The starting design was a helical minibinder of 89 residues, set against a helix-turn-helix protein from Pseudonocardiaceae.

Target sequence: MGTERGKVHHTFAEKLDLLFGSVRREDGERHTVREVAKGCGMSKTHLYNLLSGDREPSHATVKALAEFFDVPLDYFADNERGRELTSQYALLAKFGEGKLRALARGAEQLSVESMNNVLAFIEFEASRQKKTADDHSPE

Starting design: SIREFFEGDPTLRAIGRSFRRAVARLLRQPEHGEITPGQIDQKVLKLLIKYMQLFRAYDPEVPVELVFEYLVLILDDLAEGVNRGVKNQ

Predicted complex (target, then binder):
């Protein structure tokens, strides 16, 4: 009896939907079905059928989608590697978008020298915190 | 704490430092006109995937969720440092 305990099984449609949620356009908006279908050389109707689970993808279709979203082909594989990649992209789908833009805008306002000082200070504080924590053993 | 776990191991800490510097390098690219700030979002997300894989390759026992939380803490550190730098200018 070959029971695989704890195995999470995602359908192709579910894996594809995760990519729409995690791999965004430059403006932060989701890719449209029209845009992806055009980029992959398929009709919008075909892509809707893949997303609904009504159609099994061909190998060529899987390759085109992996290329469009810039993910490894293994992402779609029903194996341990594919499940790990899917889990990682699921975490990204939950990640807030505004934090990165605020960071980028703030950093753009800094001179190269000021940014280097920020990085140096963070590294210095990490070293000090480690020493302080080691010296602060009350036992 | 998550910070103590990752920074208490020299190798895990070195990987975290590498991530921090990779993000910082990306943040400087708009100044050179190479990319827009909006493009930063997608490039940092790709770095998150890469570094989740690097941490897991070194220590497969660490749950990916903890690695993700630590990487987000590093981003929070950068954001705080940048904000202070802007206020001091």
């Amino acid at each position: 009896m070959g029971t695989e305990r704890g195995k999470v099984h995602h359908t192709f449609a579910e894996k594809l939907d995760l990519l729409f949620g995690s791999v965004r356009r430059e403006d932060g908006e989701r890719h449209t079905v029209r845009e992806v279908a055009k980029g992959c050389g398929m009709s919008k109707t075909h892509l809707y059928n893949l997303l609904s689970g009504d159609r099994e993808p061909s190998h060529a279709t899987v390759k085109a989608l992996a290329e469009f979203f810039d993910v490894p082909l293994d992402y779609f594989a029903d194996n341990e590697r594919g499940r790990e990649l899917t889990s990682q992209y699921a975490l990204l789908a939950k990640f807030g978008e505004g934090k990165l833009r605020a960071l980028a805008r703030g950093a753009e306002q800094l001179s190269v020298e000021s940014m280097n000082n920020v990085l140096a200070f963070i590294e210095f504080e990490a070293s000090r915190q480690k020493k302080t924590a080691d010296d602060h053993s009350p036992e | 704490s998550i910070r103590e776990f990752f920074e208490g191991d020299p190798t895990l800490r070195a990987i975290g430092r590498s991530f921090r510097r990779a993000v910082a390098r990306l943040l400087r690219q708009p100044e050179h006109g190479e990319i827009t700030p909006g493009q930063i979002d997608q490039k940092v997300l790709k770095l998150l995937i890469k570094y989740m894989q690097l941490f897991r390759a070194y220590d497969p026992e660490v749950p990916v969720e903890l690695v993700f939380e630590y990487l987000v803490l590093i981003l929070d550190d950068l954001a705080e440092g940048v904000n202070r730098g802007v206020k001091n200018q």

Every structure and every verdict on binding came from computation, and none from measurement.

The binder's third and fourth helices covered a hydrophobic stretch of the target formed by Leu91, Leu92, Phe95, Leu100 and Leu103, while its second helix reached target Met115 and Leu119. Salt bridges bordered this surface, joining binder Asp41, Arg56 and Asp76 to target Arg101, Glu84 and Lys99, respectively.

The first candidate put alanine in place of Glu31, in the binder's second helix, and predicted binding moved upward. The glutamate had no steady partner, whereas alanine rested against target Val112, where a methyl group plausibly suited the surface better than a charge. Neighbouring contacts shifted too: binder Leu27 left target Ala104 and Ala107 for Met115, and binder Arg28 reached target Leu119. This candidate became the running best.

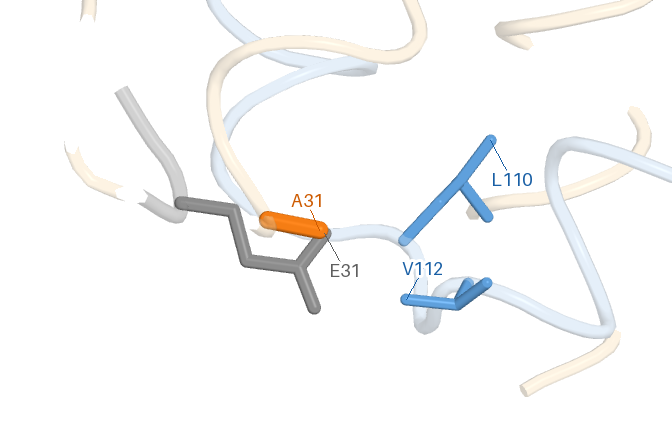
Alanine (orange) in place of binder Glu31 (gray), with target Leu110 and Val112 in blue. The close-ups each come from a single predicted structure, whose polar contacts are dashed; some don't hold up in repeat predictions, and the text doesn't count them.

With phenylalanine in place of Ile40, the bottom line was greatly improved predicted binding. From the third helix, isoleucine had only grazed target Ala104 and Ala107, but the ring lay against target Leu100, Leu103 and Ala104. Binder Pro30, Ala31 and His32 also gained contacts. The larger side chain probably filled space that isoleucine had left open, burying more nonpolar surface. The change was carried forward.

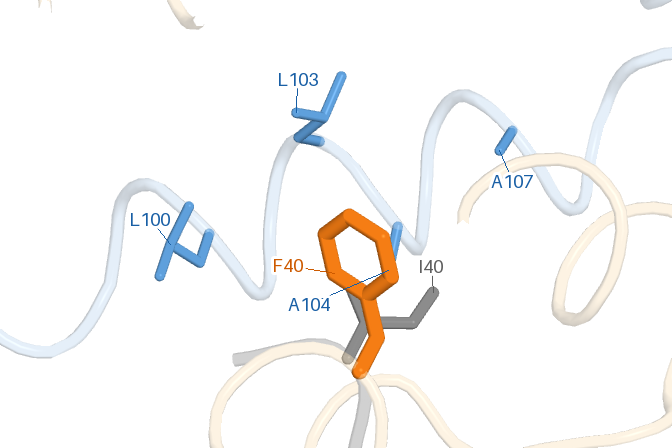
Phenylalanine in place of Ile40, with target Leu100, Leu103, Ala104 and Ala107.

The candidate with methionine in place of Leu27 was expected to bind about as well as the running best. Both side chains reached from the second helix to target Leu103 and Met115, so one medium-sized hydrophobic residue apparently served as well as the other. Leucine stayed.

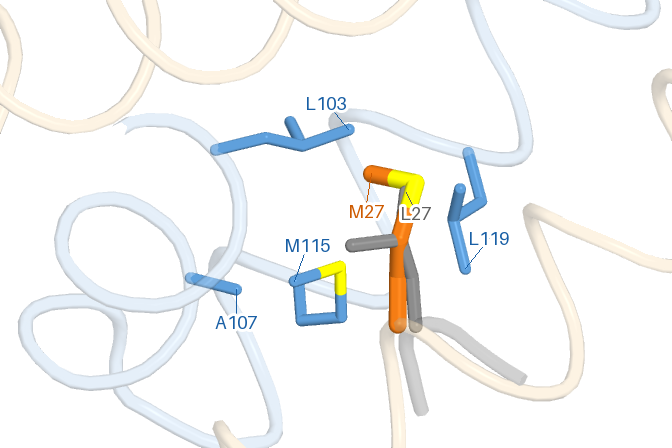
Methionine in place of Leu27, with target Leu103, Ala107, Met115 and Leu119.

Incorporating histidine in place of Leu27 was predicted to reduce affinity sharply. The binder could no longer be placed reliably on the target, so there were no new contacts to interpret. Since methionine had been tolerated, a reasonable inference was that a rigid, polar ring fitted poorly between target Leu103 and Met115, where it would shed water with little chance of hydrogen bonding. The change was dropped.

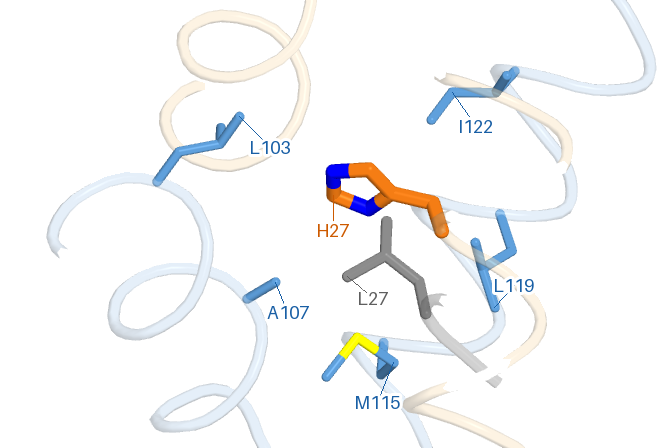
Histidine in place of Leu27, with target Leu103, Met115, Leu119 and Ile122.

Introduced into the fourth helix, methionine in place of Ala79 left the computed affinity about where it was. Alanine had just brushed target Leu103, while methionine settled against both that leucine and target Lys99. Added contact evidently did not guarantee a gain, and alanine was retained.

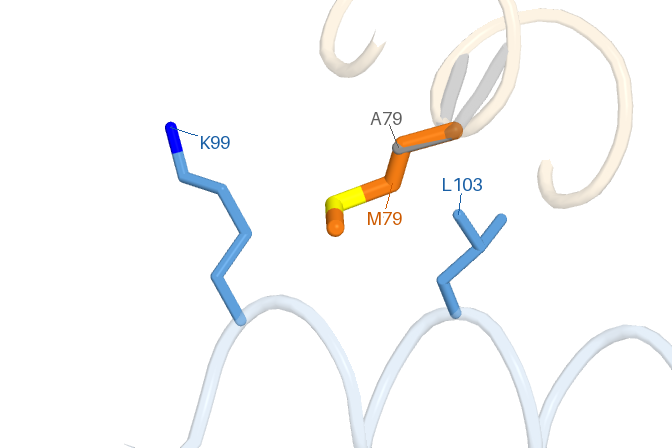
Methionine in place of Ala79, with target Lys99 and Leu103.

With arginine in place of Leu45, the candidate was predicted to outbind the running best. Leucine, in the third helix, had touched target Leu92 and Leu100. Arginine gave up Leu100 but still lay along Leu92, and it formed hydrogen bonds to the target backbone at Ser22 and Leu92. It also pressed against target Arg24, a like charge, and binder Glu65 gained contact with target Leu91. Arginine combines a nonpolar stem with a tip that donates hydrogen bonds, and those bonds may have outweighed the repulsion. This became the running best.

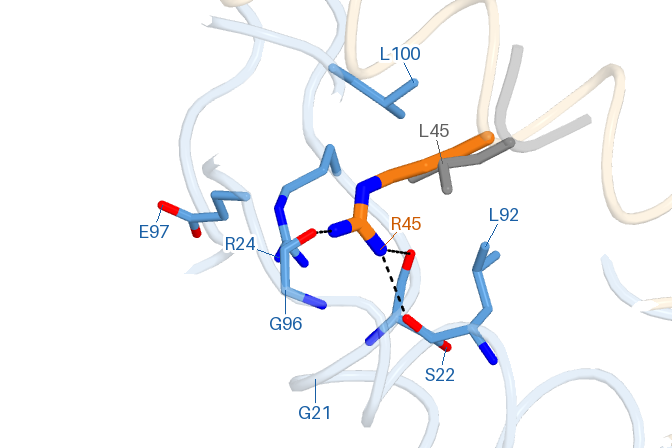
Arginine in place of Leu45, with target residues including Ser22, Arg24, Leu92 and Leu100.

Tyrosine in place of Val72 moved predicted binding in neither direction to speak of. It preserved valine's contact from the fourth helix to target Phe95 and added target Lys99. Elsewhere, binder Lys46 gained a salt bridge to target Asp70 and binder Val86 lost target Gly106. Gains and losses may have cancelled, and valine stayed.

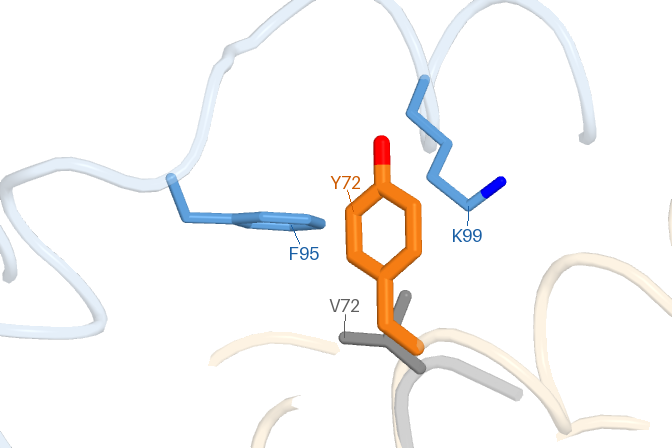
Tyrosine in place of Val72, with target Phe95 and Lys99.

For glutamine in place of Val72, the verdict was that modelled binding was essentially unaffected. Glutamine also leaned on target Phe95. Small, aromatic and polar side chains had all maintained that contact, suggesting a permissive position. The change was not kept.

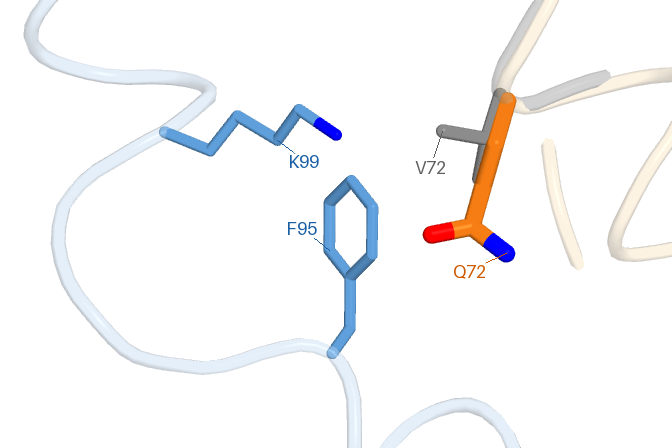
Glutamine in place of Val72, with target Phe95 and Lys99.

The candidate carrying glutamine in place of Arg13 was expected to hold the target about as tightly as the running best. Either residue, in the second helix, lay beside target Lys130. Removing a positive charge there brought no clear benefit, perhaps because flexible side chains can hold their charged tips apart. Arginine remained.

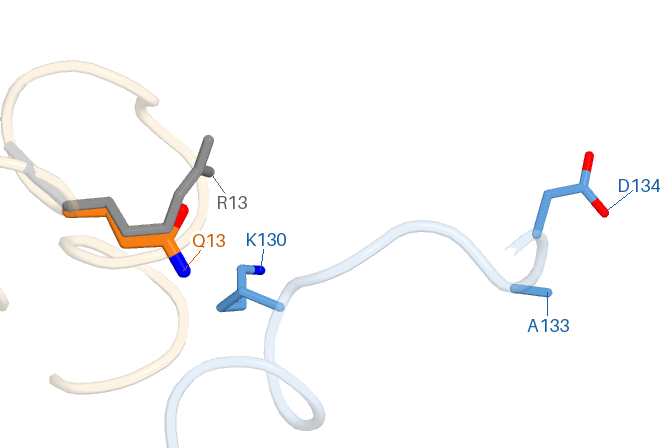
Glutamine in place of Arg13, with target Lys130, Ala133 and Asp134.

Incorporating glutamate in place of Arg17, a helical turn further along, did little to alter predicted affinity. The reversal removed a like charge near target Lys130, but glutamate found no lasting partner. The repulsion had probably been mild, and the change was set aside.

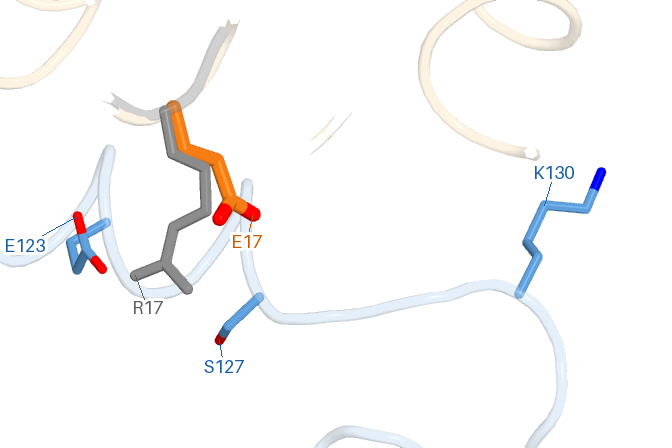
Glutamate in place of Arg17, with target Glu123, Ser127 and Lys130.

Introduced into the third helix, tryptophan in place of Asp41 compromised the computed affinity. Aspartate had touched target Leu100 and formed a salt bridge with target Arg101. Tryptophan kept Leu100 and reached target Arg24 and Glu97, but the bridge was gone. Its new contacts apparently could not repay the lost charge pair, although bulk may also have mattered. Aspartate was retained.

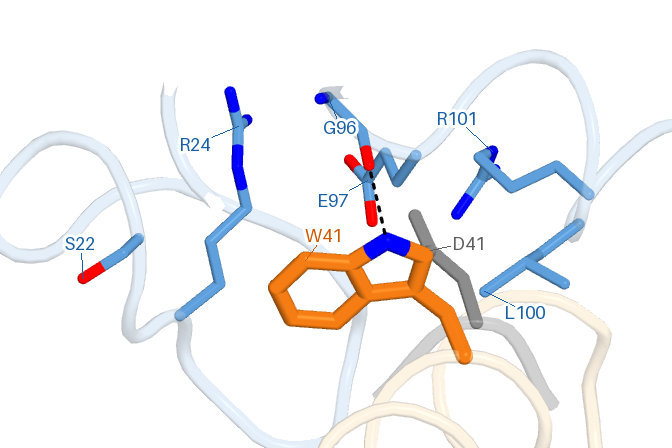
Tryptophan in place of Asp41, with target residues including Arg24, Glu97, Leu100 and Arg101.

With valine in place of Pro30, in the second helix, the binder was predicted to track the running best closely. Valine extended proline's contact with target Ala104 to Ala107 and Glu108, while binder Pro37 lost touch with target Arg101. The trade seemed even, and proline stayed.

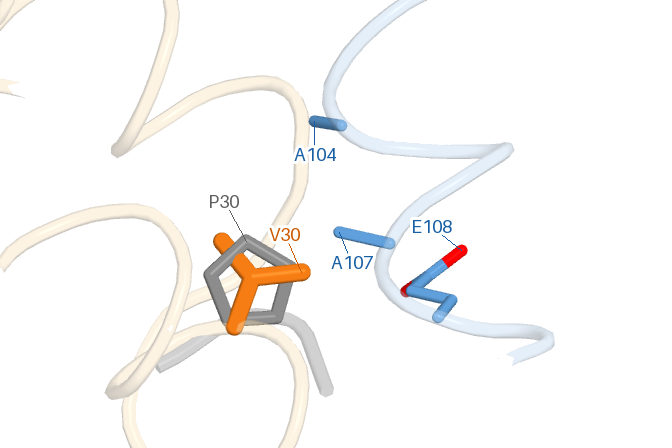
Valine in place of Pro30, with target Ala104, Ala107 and Glu108.

Isoleucine in place of Pro30 left predicted binding roughly level. It met target Ala107 and Glu108 instead of Ala104. Binder Ala31 regained target Val112, and binder Pro37 again lost target Arg101. Both branched residues thus rearranged local contacts without clear profit, and neither was carried forward.

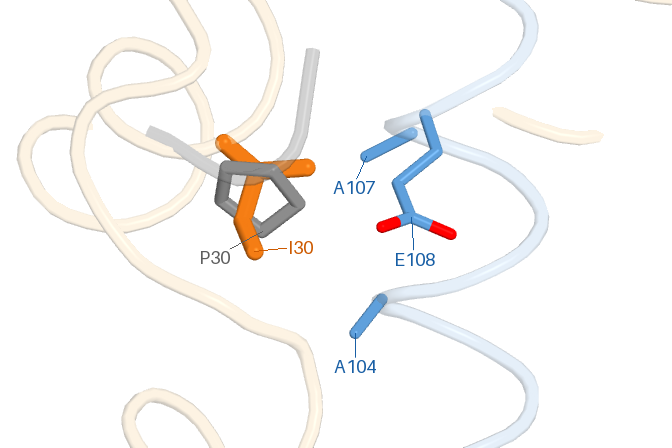
Isoleucine in place of Pro30, with target Ala104, Ala107 and Glu108.

The bottom line on valine in place of Arg84 was no appreciable effect on modelled binding. Arginine, in the fourth helix, had only skimmed target Phe121, and valine made no persistent contact, so there was presumably little to lose. The running best stood.

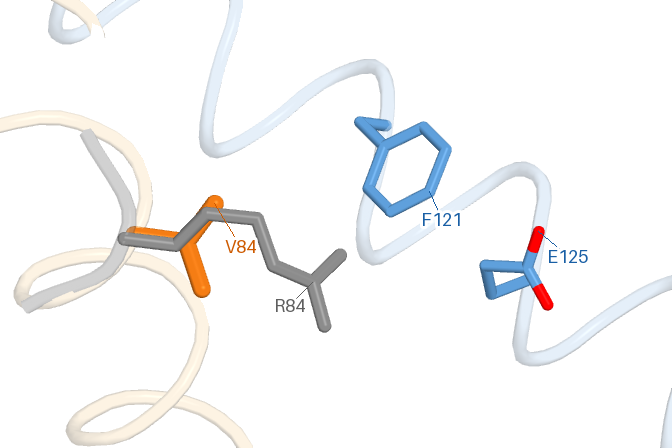
Valine in place of Arg84, with target Phe121 and Glu125.

The candidate with serine in place of Gln89 was expected to bind much as the running best did. Glutamine had hydrogen-bonded to target Ser114 and to the target backbone at Gln109 and Ser111, and had rested on target Leu110. Serine retained only a glancing touch of that leucine. The contacts did not explain why this cost so little, though bonds at a mobile chain end are often weak. Glutamine was kept.

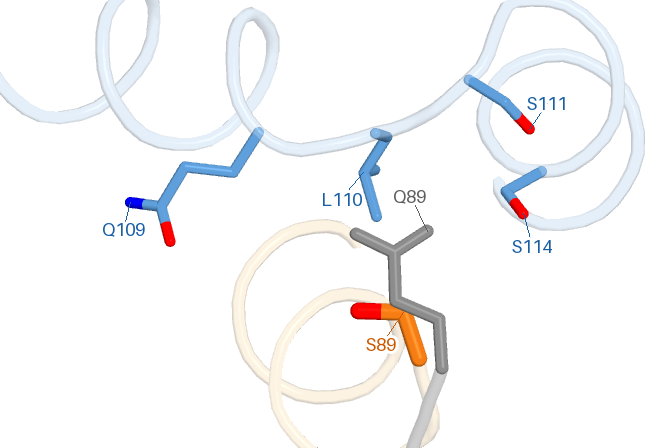
Serine in place of Gln89, with target Gln109, Leu110, Ser111 and Ser114.

Incorporating arginine in place of Ile15 was predicted to leave affinity about the same. Neither side chain engaged the target steadily from this position in the second helix, which probably lay outside the interface. Isoleucine remained.

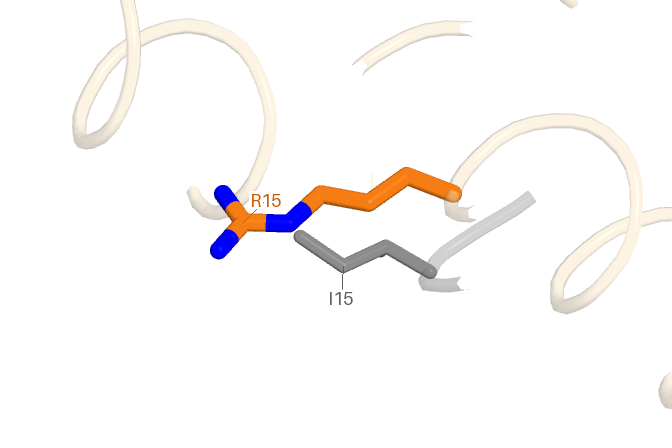
Arginine in place of Ile15, with no target residue near enough to be drawn.

The best design overall combined alanine in place of Glu31, phenylalanine in place of Ile40 and arginine in place of Leu45. Its predicted binding was far better than that of the start, and its interface was modelled with confidence.

Final design: SIREFFEGDPTLRAIGRSFRRAVARLLRQPAHGEITPGQFDQKVRKLLIKYMQLFRAYDPEVPVELVFEYLVLILDDLAEGVNRGVKNQ

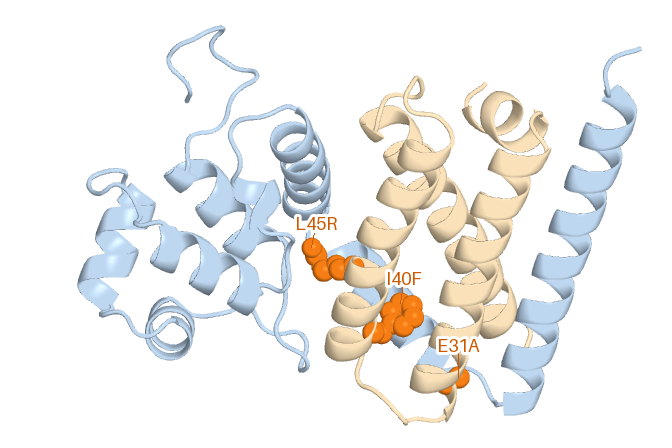
The whole final complex, with the target pale blue, the binder pale orange and the changed side chains Ala31, Phe40 and Arg45 as orange spheres.

Against this target, the predictions favored a well-filled hydrophobic centre. That meant a large aromatic side chain at binder position 40, against target Leu100, Leu103 and Ala104, and leucine or methionine at position 27, against target Leu103 and Met115. Small, nonpolar alanine was preferred to glutamate at position 31, near target Val112 and Met115. Binder Leu48, Ile49 and Phe68 continued the nonpolar surface over target Leu91, Leu92 and Phe95, although they were never varied.

Around that centre, the predictions favored polar groups with definite partners: arginine at binder position 45, reaching the target backbone, and aspartate at position 41, paired with target Arg101. Binder positions 13, 15, 17, 30, 72, 79, 84 and 89 tolerated the changes tried but gained nothing clear from them, even where contacts were added. The things to avoid, by these predictions, were a polar ring at position 27 and an exchange of the salt bridge at position 41 for aromatic bulk.